# Binder edits against a Bacteroidota prolyl 3,4-dihydroxylase domain

The target is a prolyl 3,4-dihydroxylase TPA1/OFD1 N-terminal domain-containing protein from Bacteroidota.

Target sequence: MPNILDFSDVIVENTPFNHFSVDSVLKDDFQEKLFDWLESTDNWNYTKTDFYTQYEFSLLNVEIPEELQLLLSNQTINTIKEQFKKNSRTNSLKLVGLTVHKLIDGYKMGVHNDFIGEDESHRFLIQINSGWEEKNGGYLMLFNSMNSQDVSKIIMPLNNTGFGFEISPKSFHAVSTVYDFFRYTLVYTFKEVE

Starting minibinder sequence: DKREIFYEALKDAEENGILSKDVVDRLYKAAEKLTEDEFDSKMSSLSSKLEDFIESGKPPSKEDFLKILARVFGDFFFDPPPD

Here is the predicted structure of the unmutated complex.
């Protein structure tokens, strides 16, 4: 199976919580096809909660173009699992979700840690944001606490960049307000199993 | 004058391509809403960091500057779109 991920230049950090980042994570042709599909699909479901609004859908629940089936391949999923295992003491991982998120003008995601129980342990995000500019906002923000002033790191959602983290009580993060842009994020979600 | 130092840092960040004009304008407006007591209080938590940038003579990185601004202005990054 062809490998669509490139983890050759991963940067691993443990502050403010365990995470890693990588640039140019998908092959360019593959990334462009994914972007085109996200721009044309009508699978989006509107979701609104107290701390965020977004459009989303699960890739596990829809028909995916043949050219994008490699997103679901064992090779792709195992490559992500192996990166988490290289970064820390991590047991076996099971894929439990594969979703896409779309934030549009005025949308944001308040500070949260995703720690809602034992069902999810790790997430890997890929930004699909061709044409993004600083004025579009939508920064991935990492925090030392729930206090929105206690920011530790700000990550521009540059096209074709990856971000992986361990979900924990300390994994506080947010997405700043998006302006005049469609901000897409592909999210692989895993559960650590014994 | 802490306010003057801050505005000069914003101008330098824009001129050096560290921050866009749009971001600088929003930060300037956010700072204008603060009383002198509020600004002084928020800048007390940053004074040593600002002094380090001034003493080094090196411009802050975009990430450093954005962190400082987030810590001083709280909800700046979550502001709604302008009309």
């Amino acid at each position: 199976m062809p490998n669509i991920l490139d983890f050759s230049d991963v940067i691993v950090e443990n502050t403010p919580f365990n995470h890693f980042s990588v640039d140019s994570v998908l092959k360019d042709d593959f990334q462009e096809k994914l972007f085109d599909w996200l721009e044309s699909t009508d699978n989006w479901n509107y979701t609104k909660t107290d701390f965020y609004t977004q459009y989303e859908f699960s890739l596990l629940n829809v028909e995916i173009p043949e050219e994008l089936q490699l997103l679901l391949s064992n090779q792709t999923i195992n490559t992500i699992k192996e990166q988490f295992k290289k970064n820390s003491r991590t047991n076996s991982l099971k894929l439990v979700g594969l979703t896409v998120h779309k934030l549009i003008d005025g949308y944001k995601m308040g500070v949260h840690n995703d720690f809602i129980g034992e069902d999810e342990s790790h997430r890997f995000l890929i930004q699909i944001n061709s044409g993004w500019e600083e004025k579009n906002g939508g920064y991935l923000m990492l925090f030392n606490s729930m206090n929105s002033q206690d920011v530790s790191k700000i990550i521009m959602p540059l096209n074709n960049t990856g971000f992986g983290f361990e979900i924990s009580p300390k994994s506080f993060h947010a997405v700043s307000t998006v302006y005049d842009f469609f901000r897409y994020t592909l999210v692989y979600t895993f559960k650590e199993v014994e | 004058d802490k306010r003057e130092i801050f505005y000069e840092a914003l101008k330098d960040a824009e001129e050096n391509g560290i921050l866009s004009k749009d971001v600088v304008d929003r930060l300037y407006k956010a700072a204008e809403k603060l009383t002198e007591d509020e600004f002084d209080s928020k800048m007390s938590s940053l004074s040593s960091k600002l002094e380090d940038f001034i003493e080094s003579g090196k411009p802050p990185s975009k990430e450093d500057f954005l962190k400082i601004l987030a810590r001083v202005f709280g909800d700046f990054f979550f502001d709604p779109p302008p009309d």

All structures and changes in binding described here are computed predictions, not measurements.

## 1. D75I

The starting binder is the initial working design. D75I replaces its Asp75, in helix 5, which grazes target Ser148. Is this variant's predicted binding stronger or weaker?

Weaker, and no reliable bound pose emerges. Isoleucine removes a charge and branches close to the backbone, which may suit this helical position poorly.

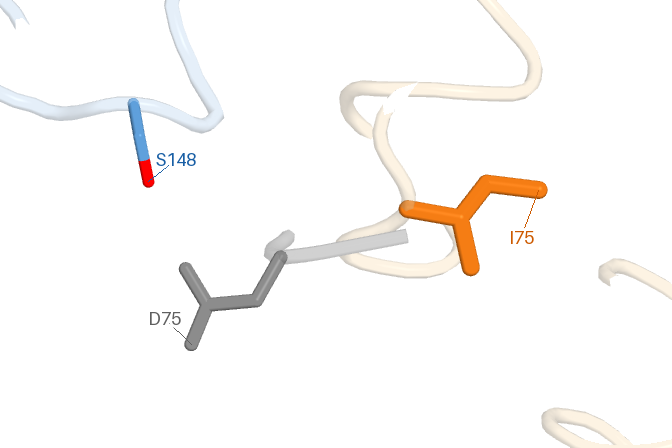
D75I is overlaid on the earlier pose near Ser148, with the old side chain gray, the new one orange and target residues blue. In every panel, a dashed line is a polar contact in that particular model; only those that persist from model to model count as bonds in the text.

## 2. R71T and F78A

Binder Arg71, in helix 4, hydrogen-bonds to the backbone of target Val151. Binder Phe78, in helix 5, rests against target Lys108, Met141, Ala174 and Ser176, while its backbone hydrogen-bonds to Lys108 and Thr177. Do R71T and F78A undermine the working design's predicted binding?

Yes, they undermine it, leaving the pose uncertain. Losing the large ring could leave a gap, but threonine's shorter reach may also be responsible.

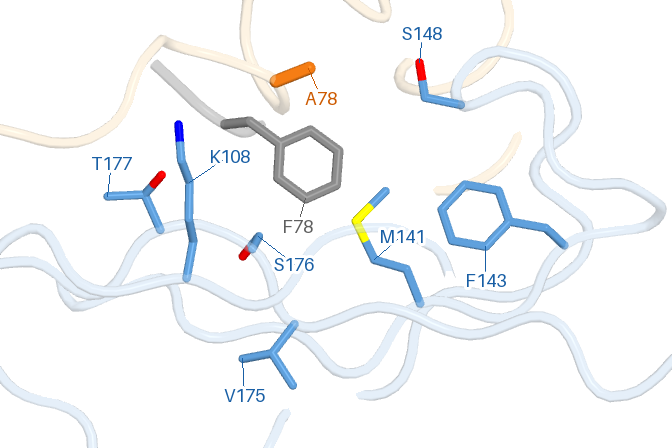
F78A is overlaid on the earlier pose among target residues including Lys108, Met141, Ser176 and Thr177.

## 3. D75T

D75T returns to binder Asp75 and its slight contact with target Ser148. Is this edit neutral for predicted binding?

No, it is detrimental, again without a trustworthy pose. Threonine is polar but, like isoleucine, uncharged and branched near the backbone, so either trait could explain both results.

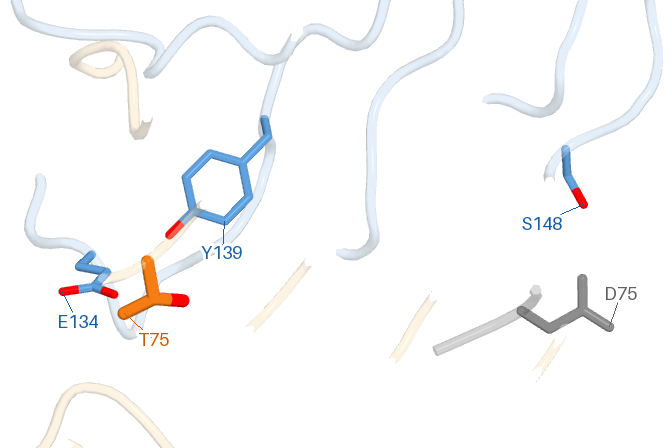
D75T is overlaid on the earlier pose with target Glu134, Tyr139 and Ser148.

## 4. K62R and P80K

Binder Lys62, in helix 4, forms a salt bridge with target Glu134 and leans on Met156. Binder Pro80, in a loop, brushes target Tyr179. Do K62R and P80K make predicted binding stronger or weaker?

Weaker, with no dependable pose. Arginine keeps the charge but changes its shape, while removing proline may loosen the tail. The two effects cannot be separated.

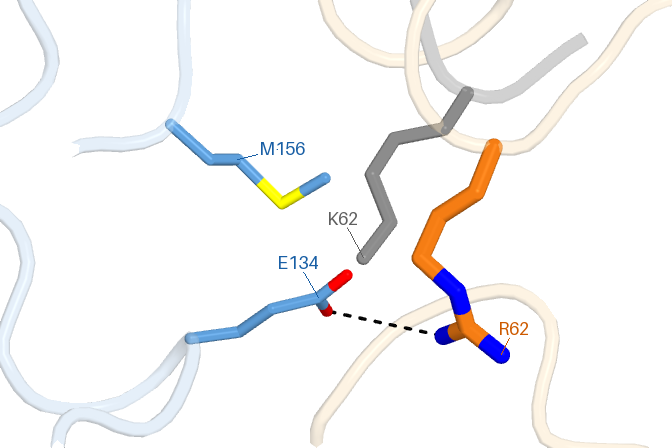
K62R is shown with target Glu134 and Met156.

## 5. D22E and K67V

Binder Asp22, in helix 2, only just reaches target Lys135. Binder Lys67, in helix 4, lies against target Val151 and Ser152. Do D22E and K67V undercut the working design's modelled binding?

No, they build on it by a large margin, and both carry forward. Glu22 settles against Lys135, and Val67 extends its position's contacts to target Lys153 and Ile154, although binder Phe77 loses target Ser176. A longer acid may reach the lysine more easily, and valine may suit the partly nonpolar strand. Neither edit can claim the gain alone.

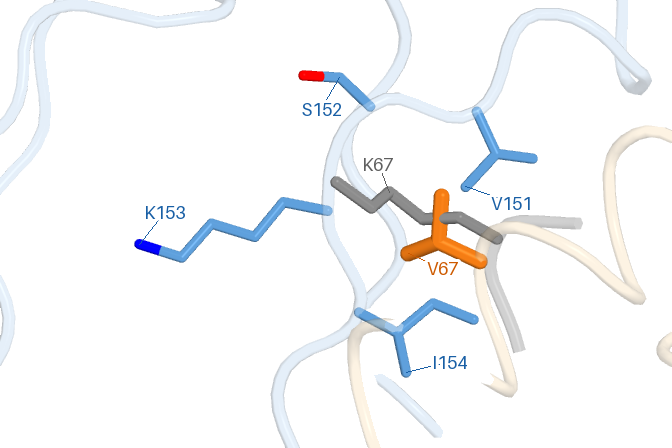
K67V is shown with target Val151, Ser152, Lys153 and Ile154.

## 6. F76I and P81W

Binder Phe76, in helix 5, skims target Tyr179. Binder Pro81, in the tail loop, sits against target Asp105, Gly106 and Tyr179. Are F76I and P81W together neutral for predicted binding?

No, they are detrimental. Neither new residue keeps a stable target contact. Binder Phe77 also loses target Ile154, and binder Asp79 loses its backbone hydrogen bond to target Thr177, suggesting that one or both edits unseat the tail.

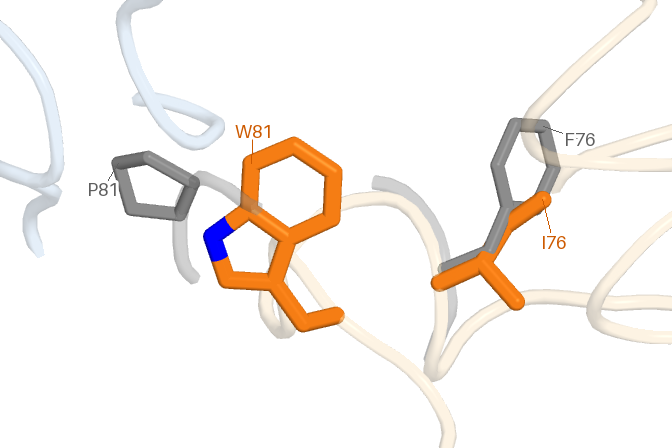
P81W and F76I are shown with the old binder overlaid on the new pose and no target residue close enough to draw.

## 7. F39L

Binder Phe39, in helix 3, has no lasting contact with the target. Is the F39L variant expected to bind more strongly or more weakly?

More strongly, so it becomes the working design. Leu39 makes no stable target contact either. Better packing within the binder is possible, but the interface offers no explanation.

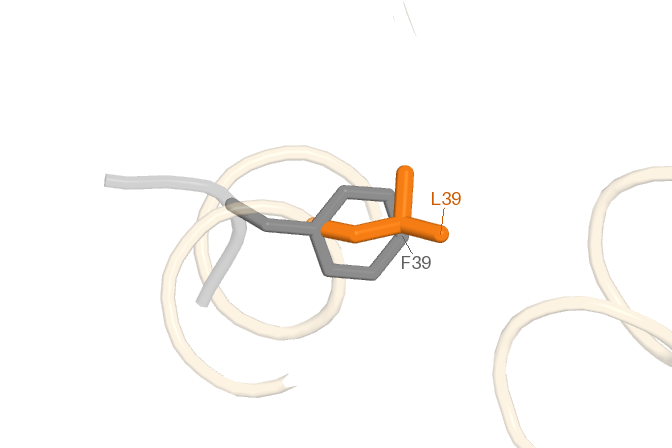
F39L is shown with no target residue close enough to draw.

## 8. S41E

Binder Ser41, also in helix 3, has no regular partner on the target. Does S41E erode the working design's predicted binding?

No, it keeps pace, and the edit is not adopted. Glu41 finds no partner either, though binder Lys62 gains packing against target Glu134. The added charge probably lies too far from the interface to matter.

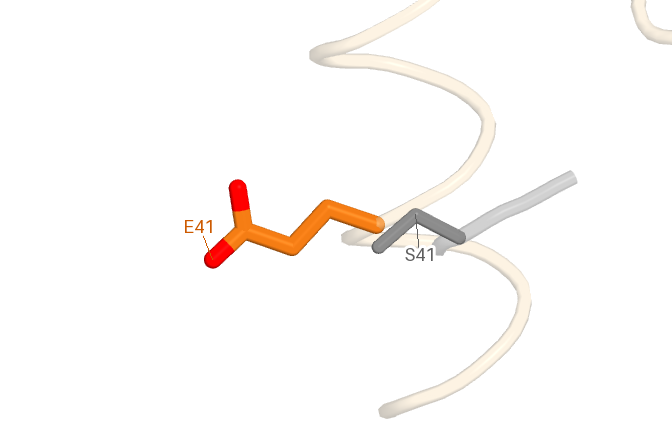
S41E is shown without target residues, none being close enough to draw.

## 9. P81F

In the working design, binder Pro81 nestles against target Gly106 and Tyr179. Is P81F a neutral edit in the prediction?

No, it is detrimental. Like tryptophan before it, phenylalanine holds no stable target contact here. Proline's compact ring and restricted backbone probably fit these target loops better than a bulky aromatic does.

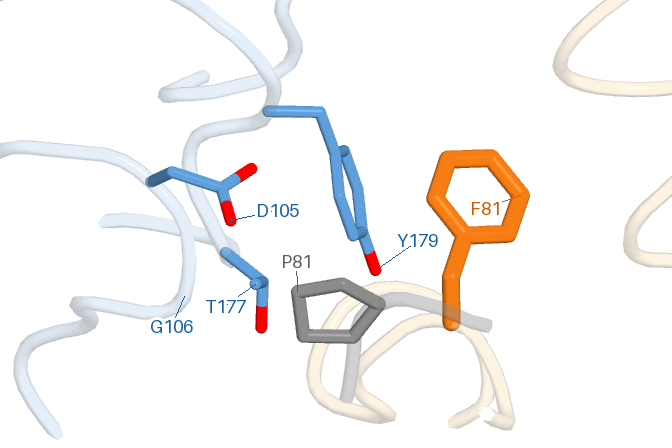
P81F is shown with target Asp105, Gly106, Thr177 and Tyr179.

## 10. S20A and K62P

Binder Ser20, in a loop, rests on target Glu134, which also forms a salt bridge with binder Lys62. Which describes predicted binding after S20A and K62P: stronger or weaker?

Neither; it is about equal, and the working design stays. Ala20 only grazes Glu134, and Pro62 has no lasting target contact. Meanwhile, binder Leu66 gains target Ile154 and binder Phe77 regains target Ser176. Either this packing compensates or the salt bridge contributes little.

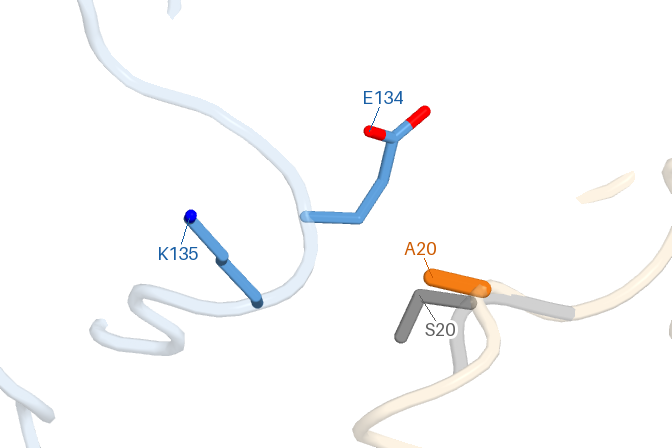
S20A is shown with target Glu134 and Lys135.

## 11. F77T

Binder Phe77, in helix 5, presses against target Tyr139 and Met141 and shares a backbone-to-backbone hydrogen bond with Thr177. Does F77T undermine the working design's computed binding?

Yes, severely, and no reliable pose remains. Small, polar threonine probably cannot cover the aromatic and nonpolar surface that the ring occupies.

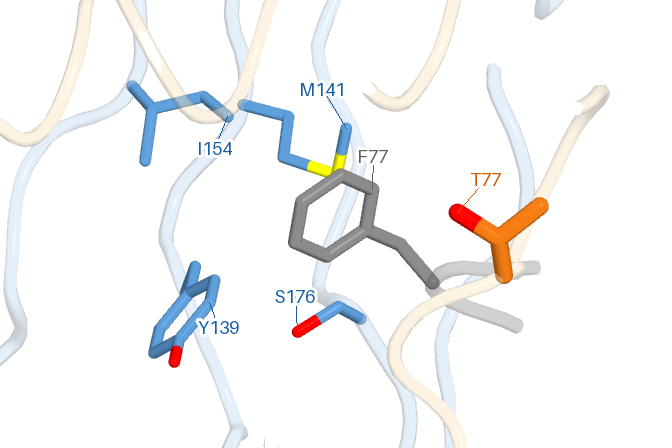
F77T is overlaid on the earlier pose with target Tyr139, Met141, Ile154 and Ser176.

## 12. G74A

Binder Gly74, in helix 5, makes only glancing contact with target Gln149. Is G74A neutral as far as predicted binding goes?

No, it is beneficial and carries forward. Ala74 packs against Gln149, and its methyl group may also steady the helix. Elsewhere, binder Ser20 gains a hydrogen bond to target Glu134, while binder Glu22 forms a salt bridge with target Lys135 and binder Arg26 hydrogen-bonds to that lysine's backbone. Binder Lys62 loses its salt bridge.

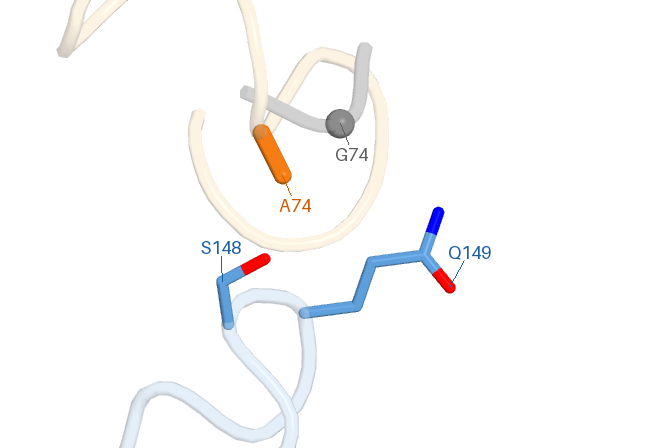
G74A is shown with target Ser148 and Gln149.

## 13. E22N and F77V

Binder Glu22 lies against target Lys135 and pairs with its charge. Binder Phe77 covers target Tyr139, Met141 and Ser176 and keeps its backbone bond to Thr177. Do E22N and F77V leave predicted binding stronger or weaker?

Far weaker, with the pose in doubt. Valine resembles threonine in shape, so the missing ring may again be the problem. However, asparagine cannot form the salt bridge, and either loss could contribute.

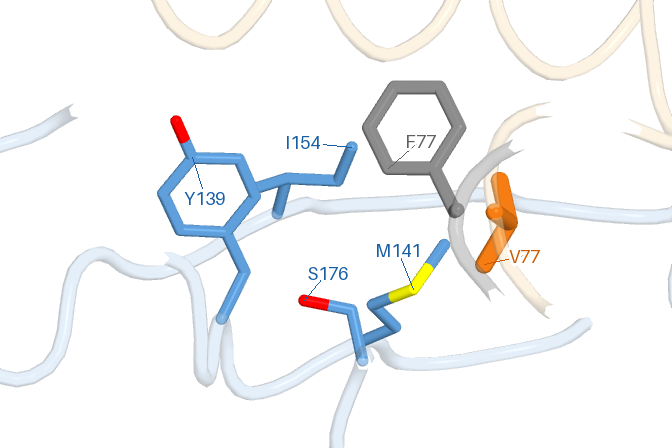
F77V is shown with target Tyr139, Met141, Ile154 and Ser176.

## 14. R26H

Binder Arg26, in helix 2, hydrogen-bonds to the backbone of target Lys135 and lies against Tyr179. Does R26H compromise the working design's predicted binding?

Yes, greatly. His26 keeps the Tyr179 contact but loses the hydrogen bond. Binder Glu22 also loses its salt bridge, and the return of binder Lys62's bridge to target Glu134 does not make up the difference. Histidine probably lacks arginine's reach and flexible, charged donor group.

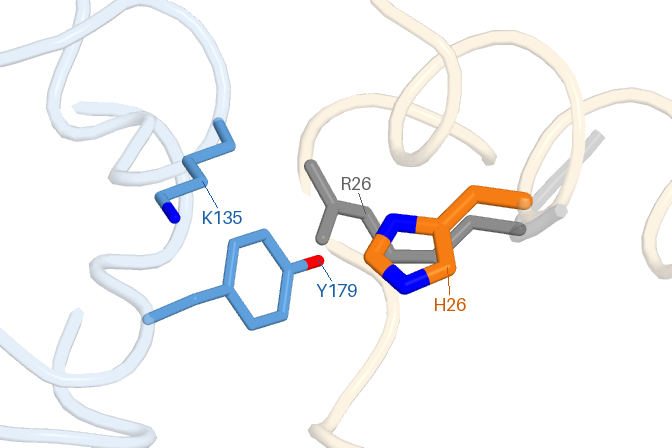
R26H is shown with target Lys135 and Tyr179.

## 15. R26Y

R26Y replaces the same binder arginine, which links target Lys135's backbone and Tyr179. Is this edit neutral for modelled binding?

No, it is highly detrimental and yields no dependable pose. Tyrosine can donate a hydrogen bond, but both rings tried here seem poor substitutes for a long, flexible, positive side chain.

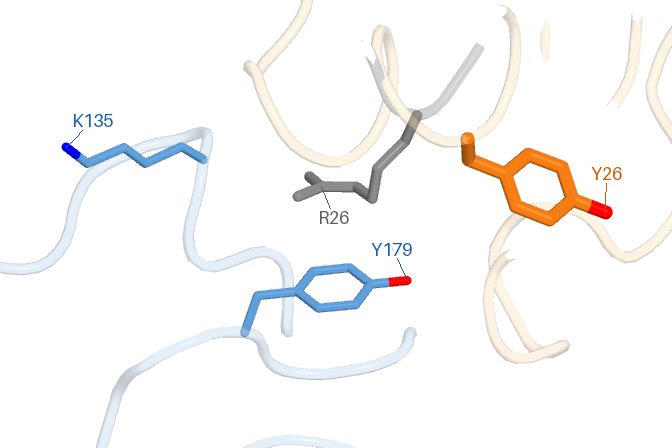
R26Y is shown with target Lys135 and Tyr179.

## 16. R71K

Binder Arg71 hydrogen-bonds to the backbone of target Val151. Is the R71K variant's predicted binding stronger or weaker?

Stronger, and the edit is kept. Lys71 packs against Val151 without the hydrogen bond. Its slimmer chain may fit better while retaining the charge and much of the length that threonine lacks.

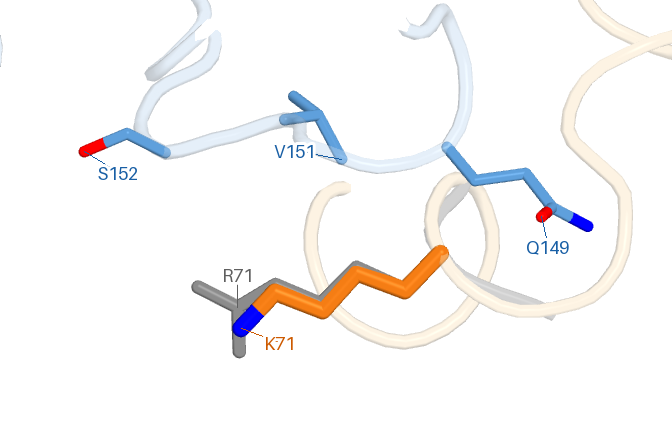
R71K is shown with target Gln149, Val151 and Ser152.

## 17. I18L and L34Y

Binder Ile18 and Leu34 both lie in loops, with no persistent target contact. Do I18L and L34Y undermine the working design's predicted binding?

No, they build on it, and both are kept. Leu18 brushes target Glu134, while Tyr34 has no stable target contact. Binder Val23 and Lys62 gain packing on Glu134 and the Lys62 salt bridge returns, though binder Ser20 loses a hydrogen bond there. The binder may shift subtly, but neither edit's role is isolated.

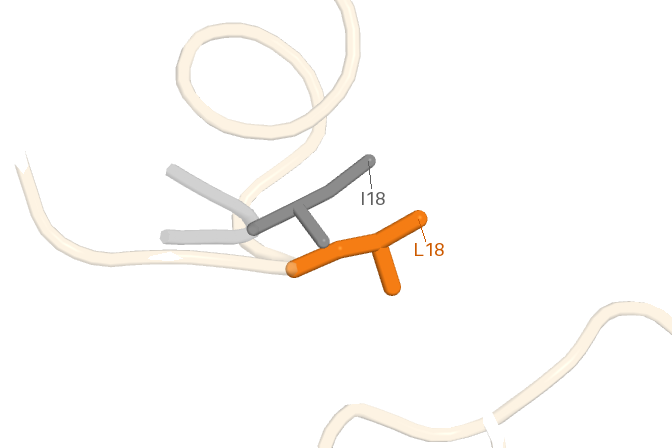
I18L is shown with no target residue near enough to draw.

## What the predictions favor

The best design carries I18L, D22E, L34Y, F39L, K67V, R71K and G74A. It is predicted to bind far better than the starting binder, with a confidently modelled interface.

Final sequence: DKREIFYEALKDAEENGLLSKEVVDRLYKAAEKYTEDELDSKMSSLSSKLEDFIESGKPPSKEDFLVILAKVFADFFFDPPPD

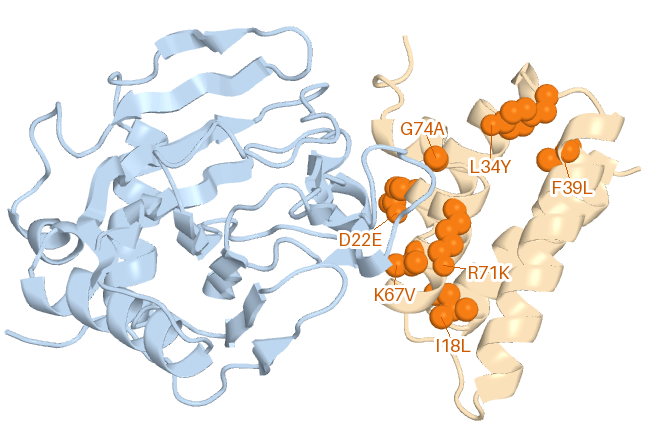
The final complex shows the target in pale blue, the binder in pale orange and side chains that differ from the start as orange spheres.

The predictions favor an aromatic anchor at binder Phe77, over target Tyr139 and Met141. Neighboring binder Phe78 also packs extensively, though it is never edited alone. Backbone hydrogen bonds from binder positions 77–79 to target Thr177 accompany this packing, and compact binder Pro81 suits target Gly106 and Tyr179.

Along target Gln149 to Ile154, the models favor close packing from binder Ala74 and Lys71, and probably Val67. Near target Lys135, they favor binder Arg26's long hydrogen-bond donor and probably Glu22's negative charge. The salt bridge from binder Lys62 to target Glu134 appears more dispensable.

On the binder, the predictions argue against small replacements at 77, rings at 26, bulky aromatics at 81, and uncharged, branched residues in place of Asp75.